Designing a minibinder against a Lon proteolytic domain-containing protein

A site that mixes hydrophobic side chains with charges and exposed backbone poses a problem of balance. A binder has to cover the nonpolar surface while leaving each polar group a partner, either water or a group of its own. The site considered here, on the Lon proteolytic domain-containing protein of Meloidogyne javanica, presented this mixture mostly on loops, and the starting design was a helical minibinder of 82 residues.

Target sequence: MLSNIKNIKWKIAEAATQQETVNSLIGYEEKFFPSLPIGVFTILLETTDNLGRIIYVECANLKKGPKSVTTIGCAEDTKESCRIARAYTSKFMEQYIGLNVFDDQLIINMIPSGMPKSGGSGGVSVVTAMLSCLLAMPPENDYVMTGEITLTGKVIQVCGLEIKLKAAIRIQAKYIILPRAMESDWNQIKEEERGGITAYFVDYYIEIFKMLFPRVRLPDFNGASDLATN

Starting binder: MSVYSKIMFFIAKNINKYGSENAKKLFRFLLEHGQEFSEENLRDVLDILEDHEDDSEEELDKLFKDLYEILEKLLEKIRKKR

The structures and the effect of every mutation were inferred from computational predictions, and none was measured.

In what follows, residues numbered up to 82 are the binder's, and all higher numbers are the target's. In the starting model, F9, A12 and I15 of the binder's first helix and F27 of its second gathered around target I97, G98 and L99, while N16 hydrogen-bonded to the backbone of G98 and N100. Along the second helix, R28, L31 and E32 covered target A136, M137 and V216, and Q35 bonded to the backbone of R215. Y4, on the first helix, rested against R217. Each step mutated the best design so far, called the incumbent, and was judged against it.

1. For the S5D/L31W variant, predicted affinity fell sharply, and the starting design stayed. S5, on the first helix, had only grazed target L218 and P219, whereas L31, on the second, had sat against M137 and V216. The variant could not be placed reliably on the target. Tryptophan may have been too bulky for the space that leucine occupied, although the two mutations were not tested separately.

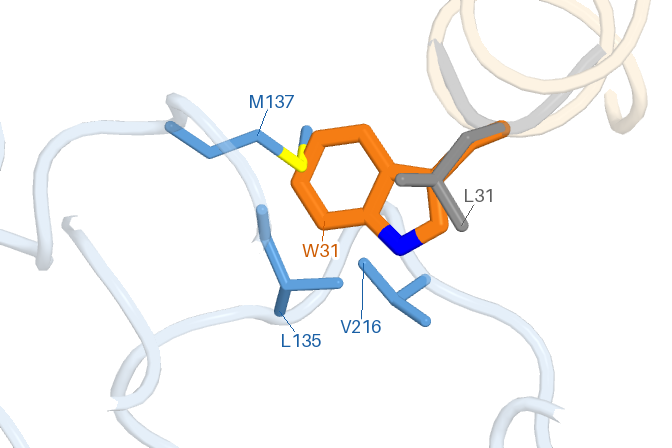
L31W laid onto the incumbent's pose near target L135, M137 and V216, with the old side chain gray, the new one orange and target residues blue. Only one of the repeated predictions is pictured each time, with dashes for its possible hydrogen bonds; a bond that most other predictions lack is treated as absent in the text.

2. The computed effect of A12I/Q35W was strongly unfavorable for binding, and the pair was dropped. The small A12 had lain against target G98 and L99, and Q35 had hydrogen-bonded to the R215 backbone. No trustworthy arrangement of the new complex emerged. A branched isoleucine could have crowded the target loop, or tryptophan could have fitted poorly beside R215.

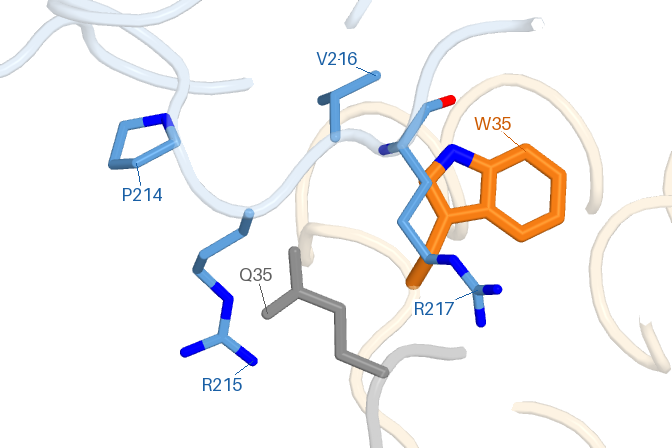
Q35W superimposed on the incumbent's pose, with target P214, R215, V216 and R217.

3. Introducing N16M/E39D greatly lowered predicted affinity, so neither mutation was kept. The N16 amide had bonded to the backbone of target G98 and N100, while E39, on the third helix, had no consistent partner. The variant's position on the target was uncertain. Methionine cannot reproduce an amide's hydrogen bonds, which made N16M the likelier cause, though an unproven one.

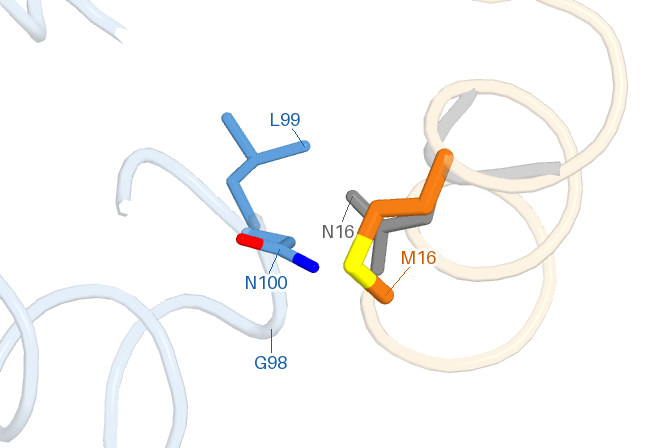
N16M overlaid on the incumbent's pose beside target G98, L99 and N100.

4. L31F/L42F was flagged for a possible large loss of affinity in the prediction and was set aside. L31 had contacted target M137 and V216, and L42, on the third helix, had only brushed R217. The variant found no well-defined binding mode. Position 31 remained hydrophobic, so any trouble there probably came from the size or shape of the ring, but the share due to L42F was unknown.

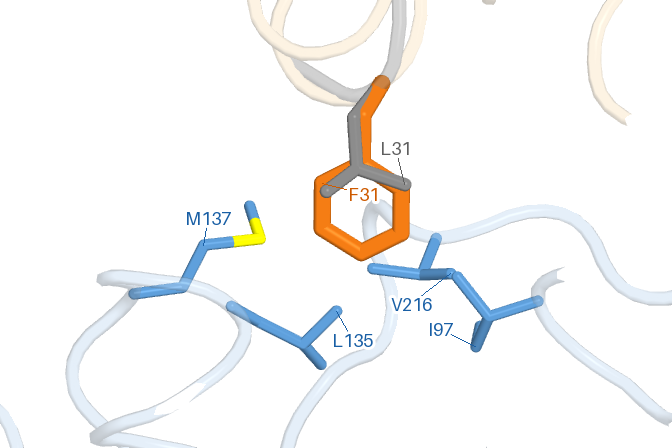
L31F laid onto the incumbent's pose among target I97, L135, M137 and V216.

5. F9S/R28F was evaluated for its effect on binding, and the predicted call was favorable, making it the incumbent. R28, on the second helix, had leaned on target A136, whereas F28 lay against L99 and L135. On the first helix, F9 had covered I97 and G98, whereas S9 met F221. Trading a charged side chain for a ring that spanned two leucines plausibly buried more nonpolar surface. The smaller serine may also have let the first helix settle differently, so the credit belonged to the pair.

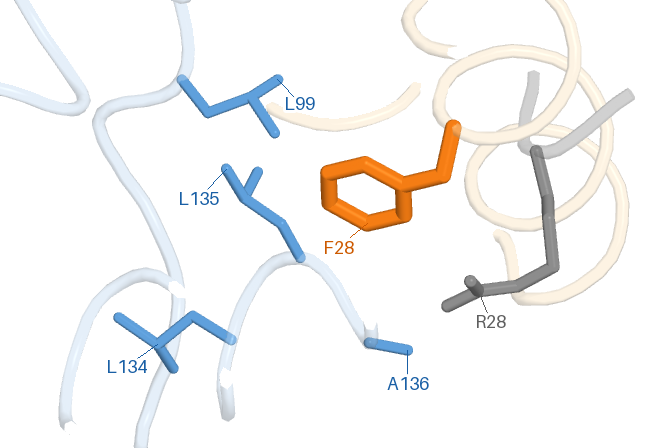
R28F with target L99, L134, L135 and A136.

6. For Y4D/N16E, expected affinity dropped far below that of the incumbent, which was retained. Y4 had hydrogen-bonded to the backbone of target R217 and lain against R217 and P219. N16 had bonded to the G98 and N100 backbone and touched V101. The variant had no dependable placement. Aspartate lacks the reach and surface of tyrosine, and a glutamate carboxylate cannot donate hydrogen bonds, so either mutation could have removed an anchor.

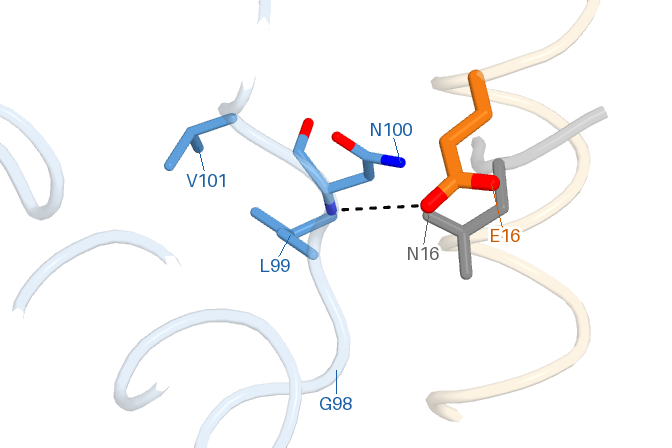
N16E beside target G98, L99, N100 and V101.

7. The modelled effect of L31E/E36R on binding was highly unfavorable, and both mutations were discarded. In the incumbent, L31 lay between target I97 and V216, with its backbone hydrogen-bonded to that of R217. E36, further along the second helix, made no lasting contact. The new complex was too uncertain to interpret, but the cost of burying a carboxylate between hydrophobic side chains offered a reasonable explanation.

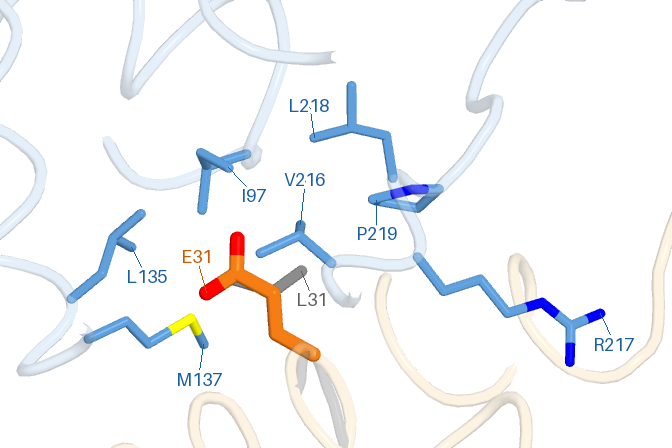
L31E superimposed on the incumbent's pose, with target residues including I97, M137, V216 and R217.

8. Introducing S5M/E32K lowered computed affinity steeply, and the incumbent stood. S5 had hydrogen-bonded to the backbone of target D220; M5 gave up that bond and spread over P219, D220 and F221. E32 had formed a salt bridge with R215; K32 instead bonded to the A136 backbone while still touching M137. New contacts therefore did not guarantee a better design. The missing bond at position 5, or a positive charge introduced near R215, may have outweighed them.

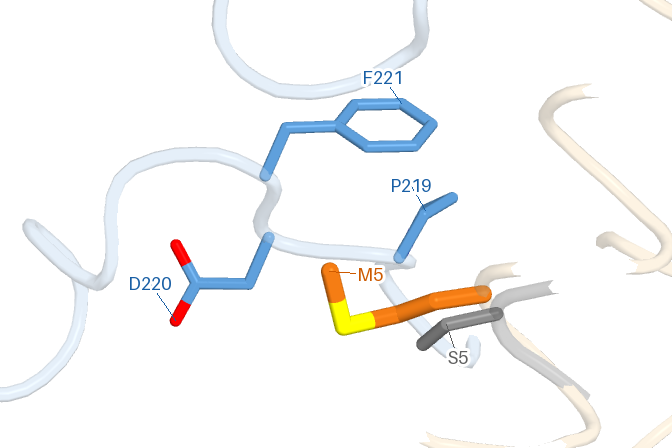
S5M alongside target P219, D220 and F221.

9. The prediction flagged S9W/L31Y for a possible severe loss of affinity, and it was not carried forward. S9 had touched target F221, and L31 had occupied the space between I97 and V216. With both enlarged, the binder had no reliable position on the target. Another aromatic residue at position 31 had thus accompanied a poor result, suggesting limited room, though W9 could also have interfered.

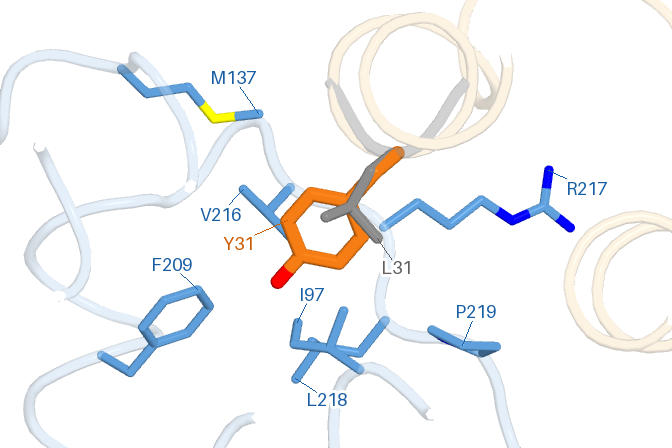
L31Y overlaid on the incumbent's pose, with target residues including I97, M137, F209 and V216.

10. When S5M/F28M was evaluated, the computed call on binding was strongly unfavorable, and the incumbent was unchanged. M5 again lacked serine's bond to the target D220 backbone, although it touched P219 and D220. M28 reached only L135, where phenylalanine had also reached L99. Elsewhere, binder M1, Y4 and N16 lost their packing against F221, P219 and N100, respectively. The interface appeared to loosen beyond the mutated positions, and either methionine could have been responsible.

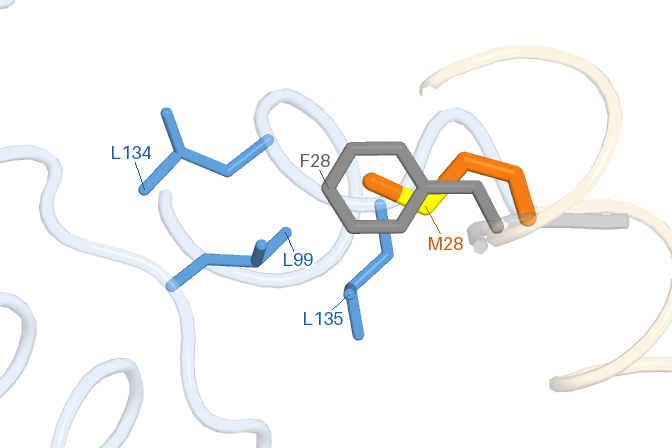
F28M with target L99, L134 and L135.

11. For the E32H/Q35Y variant, predicted affinity rose, and it became the incumbent. H32 gave up the salt bridge to target R215 but stayed against M137 and hydrogen-bonded to the L135 backbone. Y35 exchanged glutamine's bond to the R215 backbone for contact with both R215 and R217. Binder S5 also gained packing against P219 and D220, while N16 lost its packing against N100. Aromatic rings often lie favorably against arginine, which may have helped. Whichever mutation mattered more, the salt bridge was dispensable in this combination.

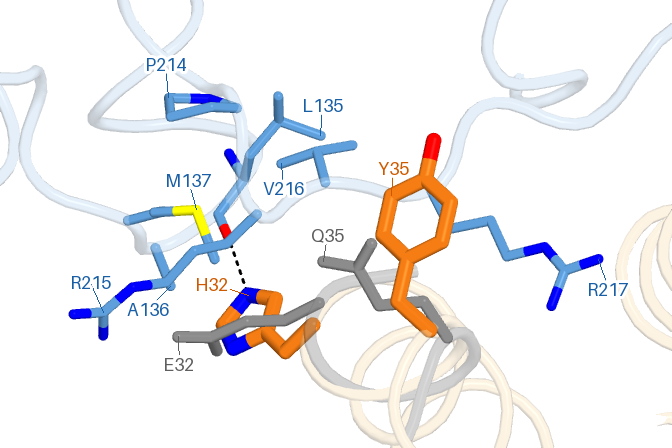
E32H/Q35Y with target residues including L135, M137, R215 and R217.

12. I15V/F27Q had a strongly unfavorable predicted effect on binding and was rejected. Both positions kept contact with target L99, and binder M8 gained contact with F221. However, F27 had also covered I97, whereas Q27 hydrogen-bonded to its backbone. Both mutations removed nonpolar surface from the same hydrophobic patch, and the new bond probably could not repay that loss.

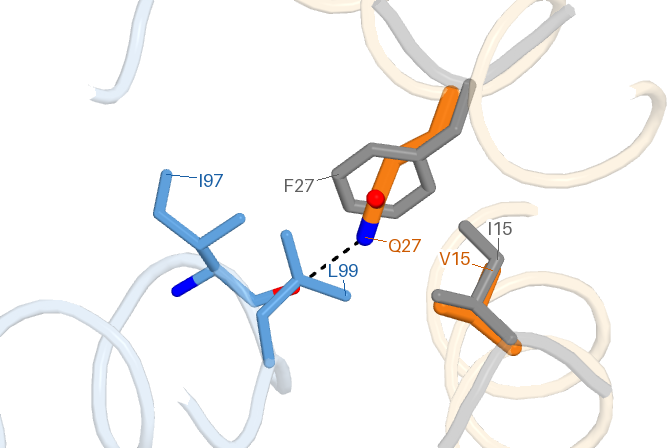
I15V/F27Q facing target I97 and L99.

13. Introducing S5F/A12W cut expected affinity heavily, so the incumbent remained. S5 had fitted against target P219 and D220 and bonded to the D220 backbone, while A12 had only skimmed G98 and L99. No convincing complex was obtained. The phenylalanine side chain offers no counterpart to serine's hydroxyl, and alanine's light contact need not have meant that there was room for tryptophan.

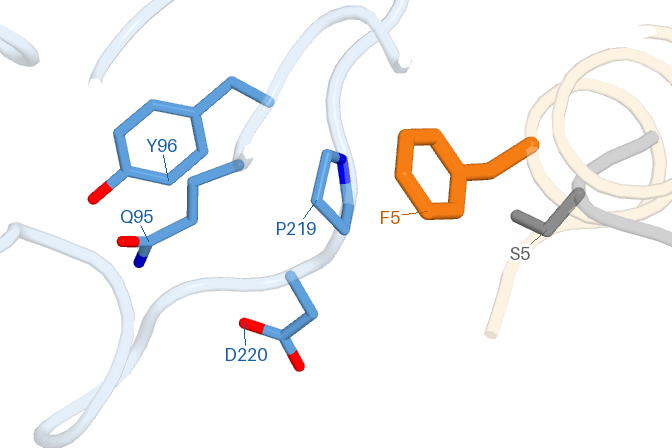
S5F near target Q95, Y96, P219 and D220.

14. L31F/F37Y drew a computed flag for a possible large affinity loss and was dropped. F31 kept leucine's contacts with target I97 and V216 and added L135 and M137, but its main-chain hydrogen bond to R217 disappeared. R217 also lost its bond with binder G34, its packing with Y35 and its faint contact with loop position 37. Y35 gained a bond to R215, and S5 lost packing against D220. A plausible reading was that the larger ring levered the second helix away from R217, although F37Y may have contributed.

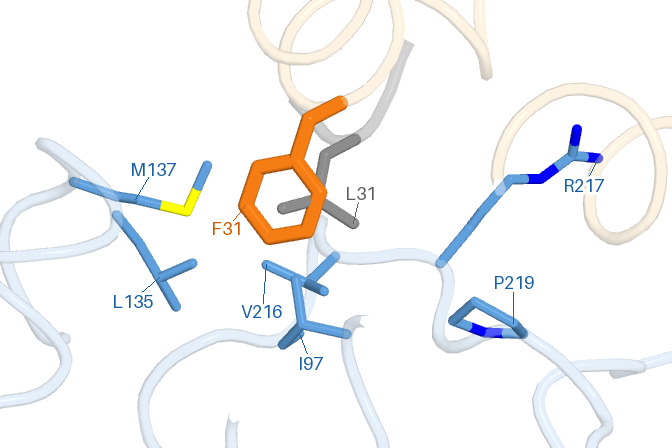
L31F among target I97, L135, M137, V216, R217 and P219.

15. Y4E/N16V was evaluated, and the predicted call on binding was very unfavorable, so neither mutation was adopted. Y4 had bonded to the backbone of target R217, and N16 to that of G98 and N100. The variant could not be positioned with any certainty. Valine has no polar side-chain group, and glutamate has no ring to lay against P219. As in step 6, the two positions changed together, leaving their separate importance unresolved.

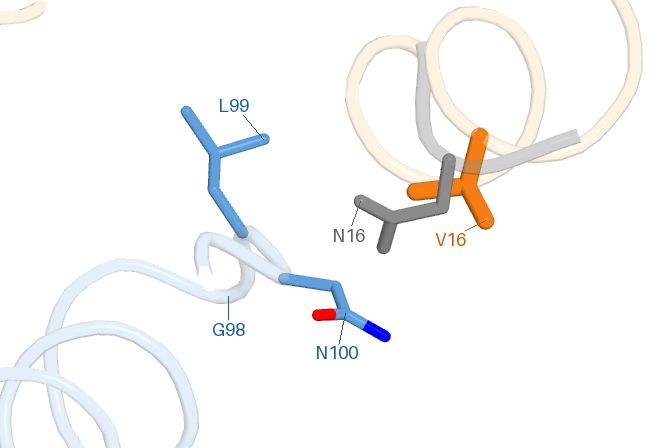
N16V laid onto the incumbent's pose beside target G98, L99 and N100.

16. For F37W/E39R, modelled affinity stayed about level, and the incumbent was kept. F37 had lightly touched target R217, and E39 had by now formed a salt bridge with it. Neither replacement made a persistent contact, while binder N16 gained packing against N100 and V101. Either this salt bridge was worth little, as is common for exposed ion pairs, or the gains elsewhere offset its loss.

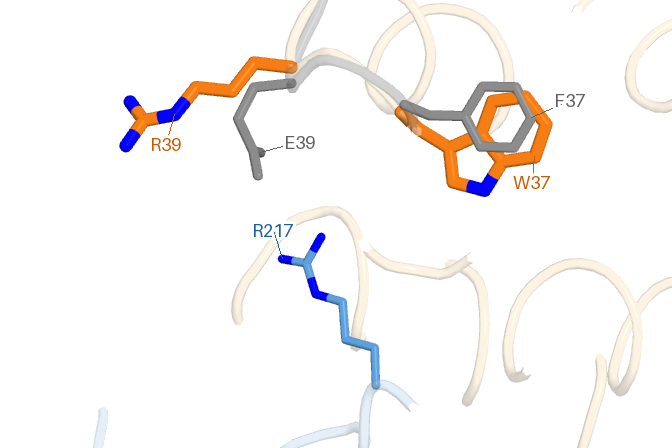
F37W/E39R with target R217.

17. The predicted effect of S5D/L42F was favorable for binding, and both mutations were carried forward. D5 preserved the hydrogen bond to the target D220 backbone and still lay against that residue, though no longer against P219. F42, like leucine before it, only brushed R217, and binder N16 regained packing against N100. These small shifts did not clearly explain the gain. Both mutations had appeared in poor variants in steps 1 and 4, which cast further suspicion on their partners at position 31, although the surrounding sequence had since changed.

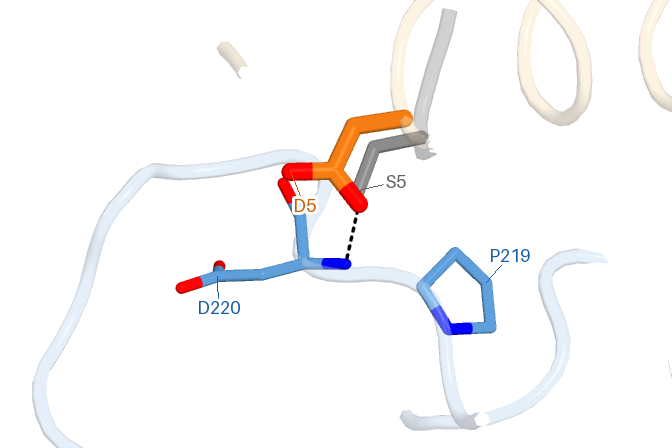
S5D beside target P219 and D220.

The best design was the product of step 17. It carried S5D/F9S/R28F/E32H/Q35Y/L42F, had a confidently modelled interface, and was predicted to bind far better than the starting design.

Final binder: MSVYDKIMSFIAKNINKYGSENAKKLFFFLLHHGYEFSEENFRDVLDILEDHEDDSEEELDKLFKDLYEILEKLLEKIRKKR

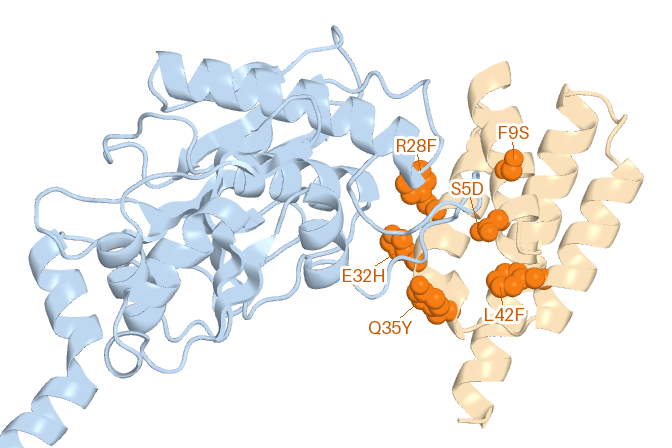
The whole final complex, with the target pale blue, the binder pale orange and the side chains that differ from the start as orange spheres.

Taken together, the predictions favored a hydrophobic center, with binder I15, F27, F28 and L31 covering target I97, L99, L135 and V216. Variants that trimmed this surface or made it polar fared badly. So did every variant with an aromatic or acidic residue at position 31, where leucine seemed to fill the space while allowing a main-chain bond to R217. Because mutations always came in pairs, these preferences for single positions remained inferences.

Around that center, the predictions favored hydrogen bonds to the target's backbone: Y4 and G34 to R217, a short polar serine or aspartate at position 5 to D220, N16 to G98 and N100, and H32 to L135. They also favored designs with tyrosine at position 35 against target R215 and R217, and with small residues at positions 9 and 12, while salt bridges to those arginines appeared optional. The changes to avoid were bulky side chains at positions 5 and 12, an acid in place of Y4, lysine at 32, tryptophan at 35, and any of the tested replacements for N16 or L31.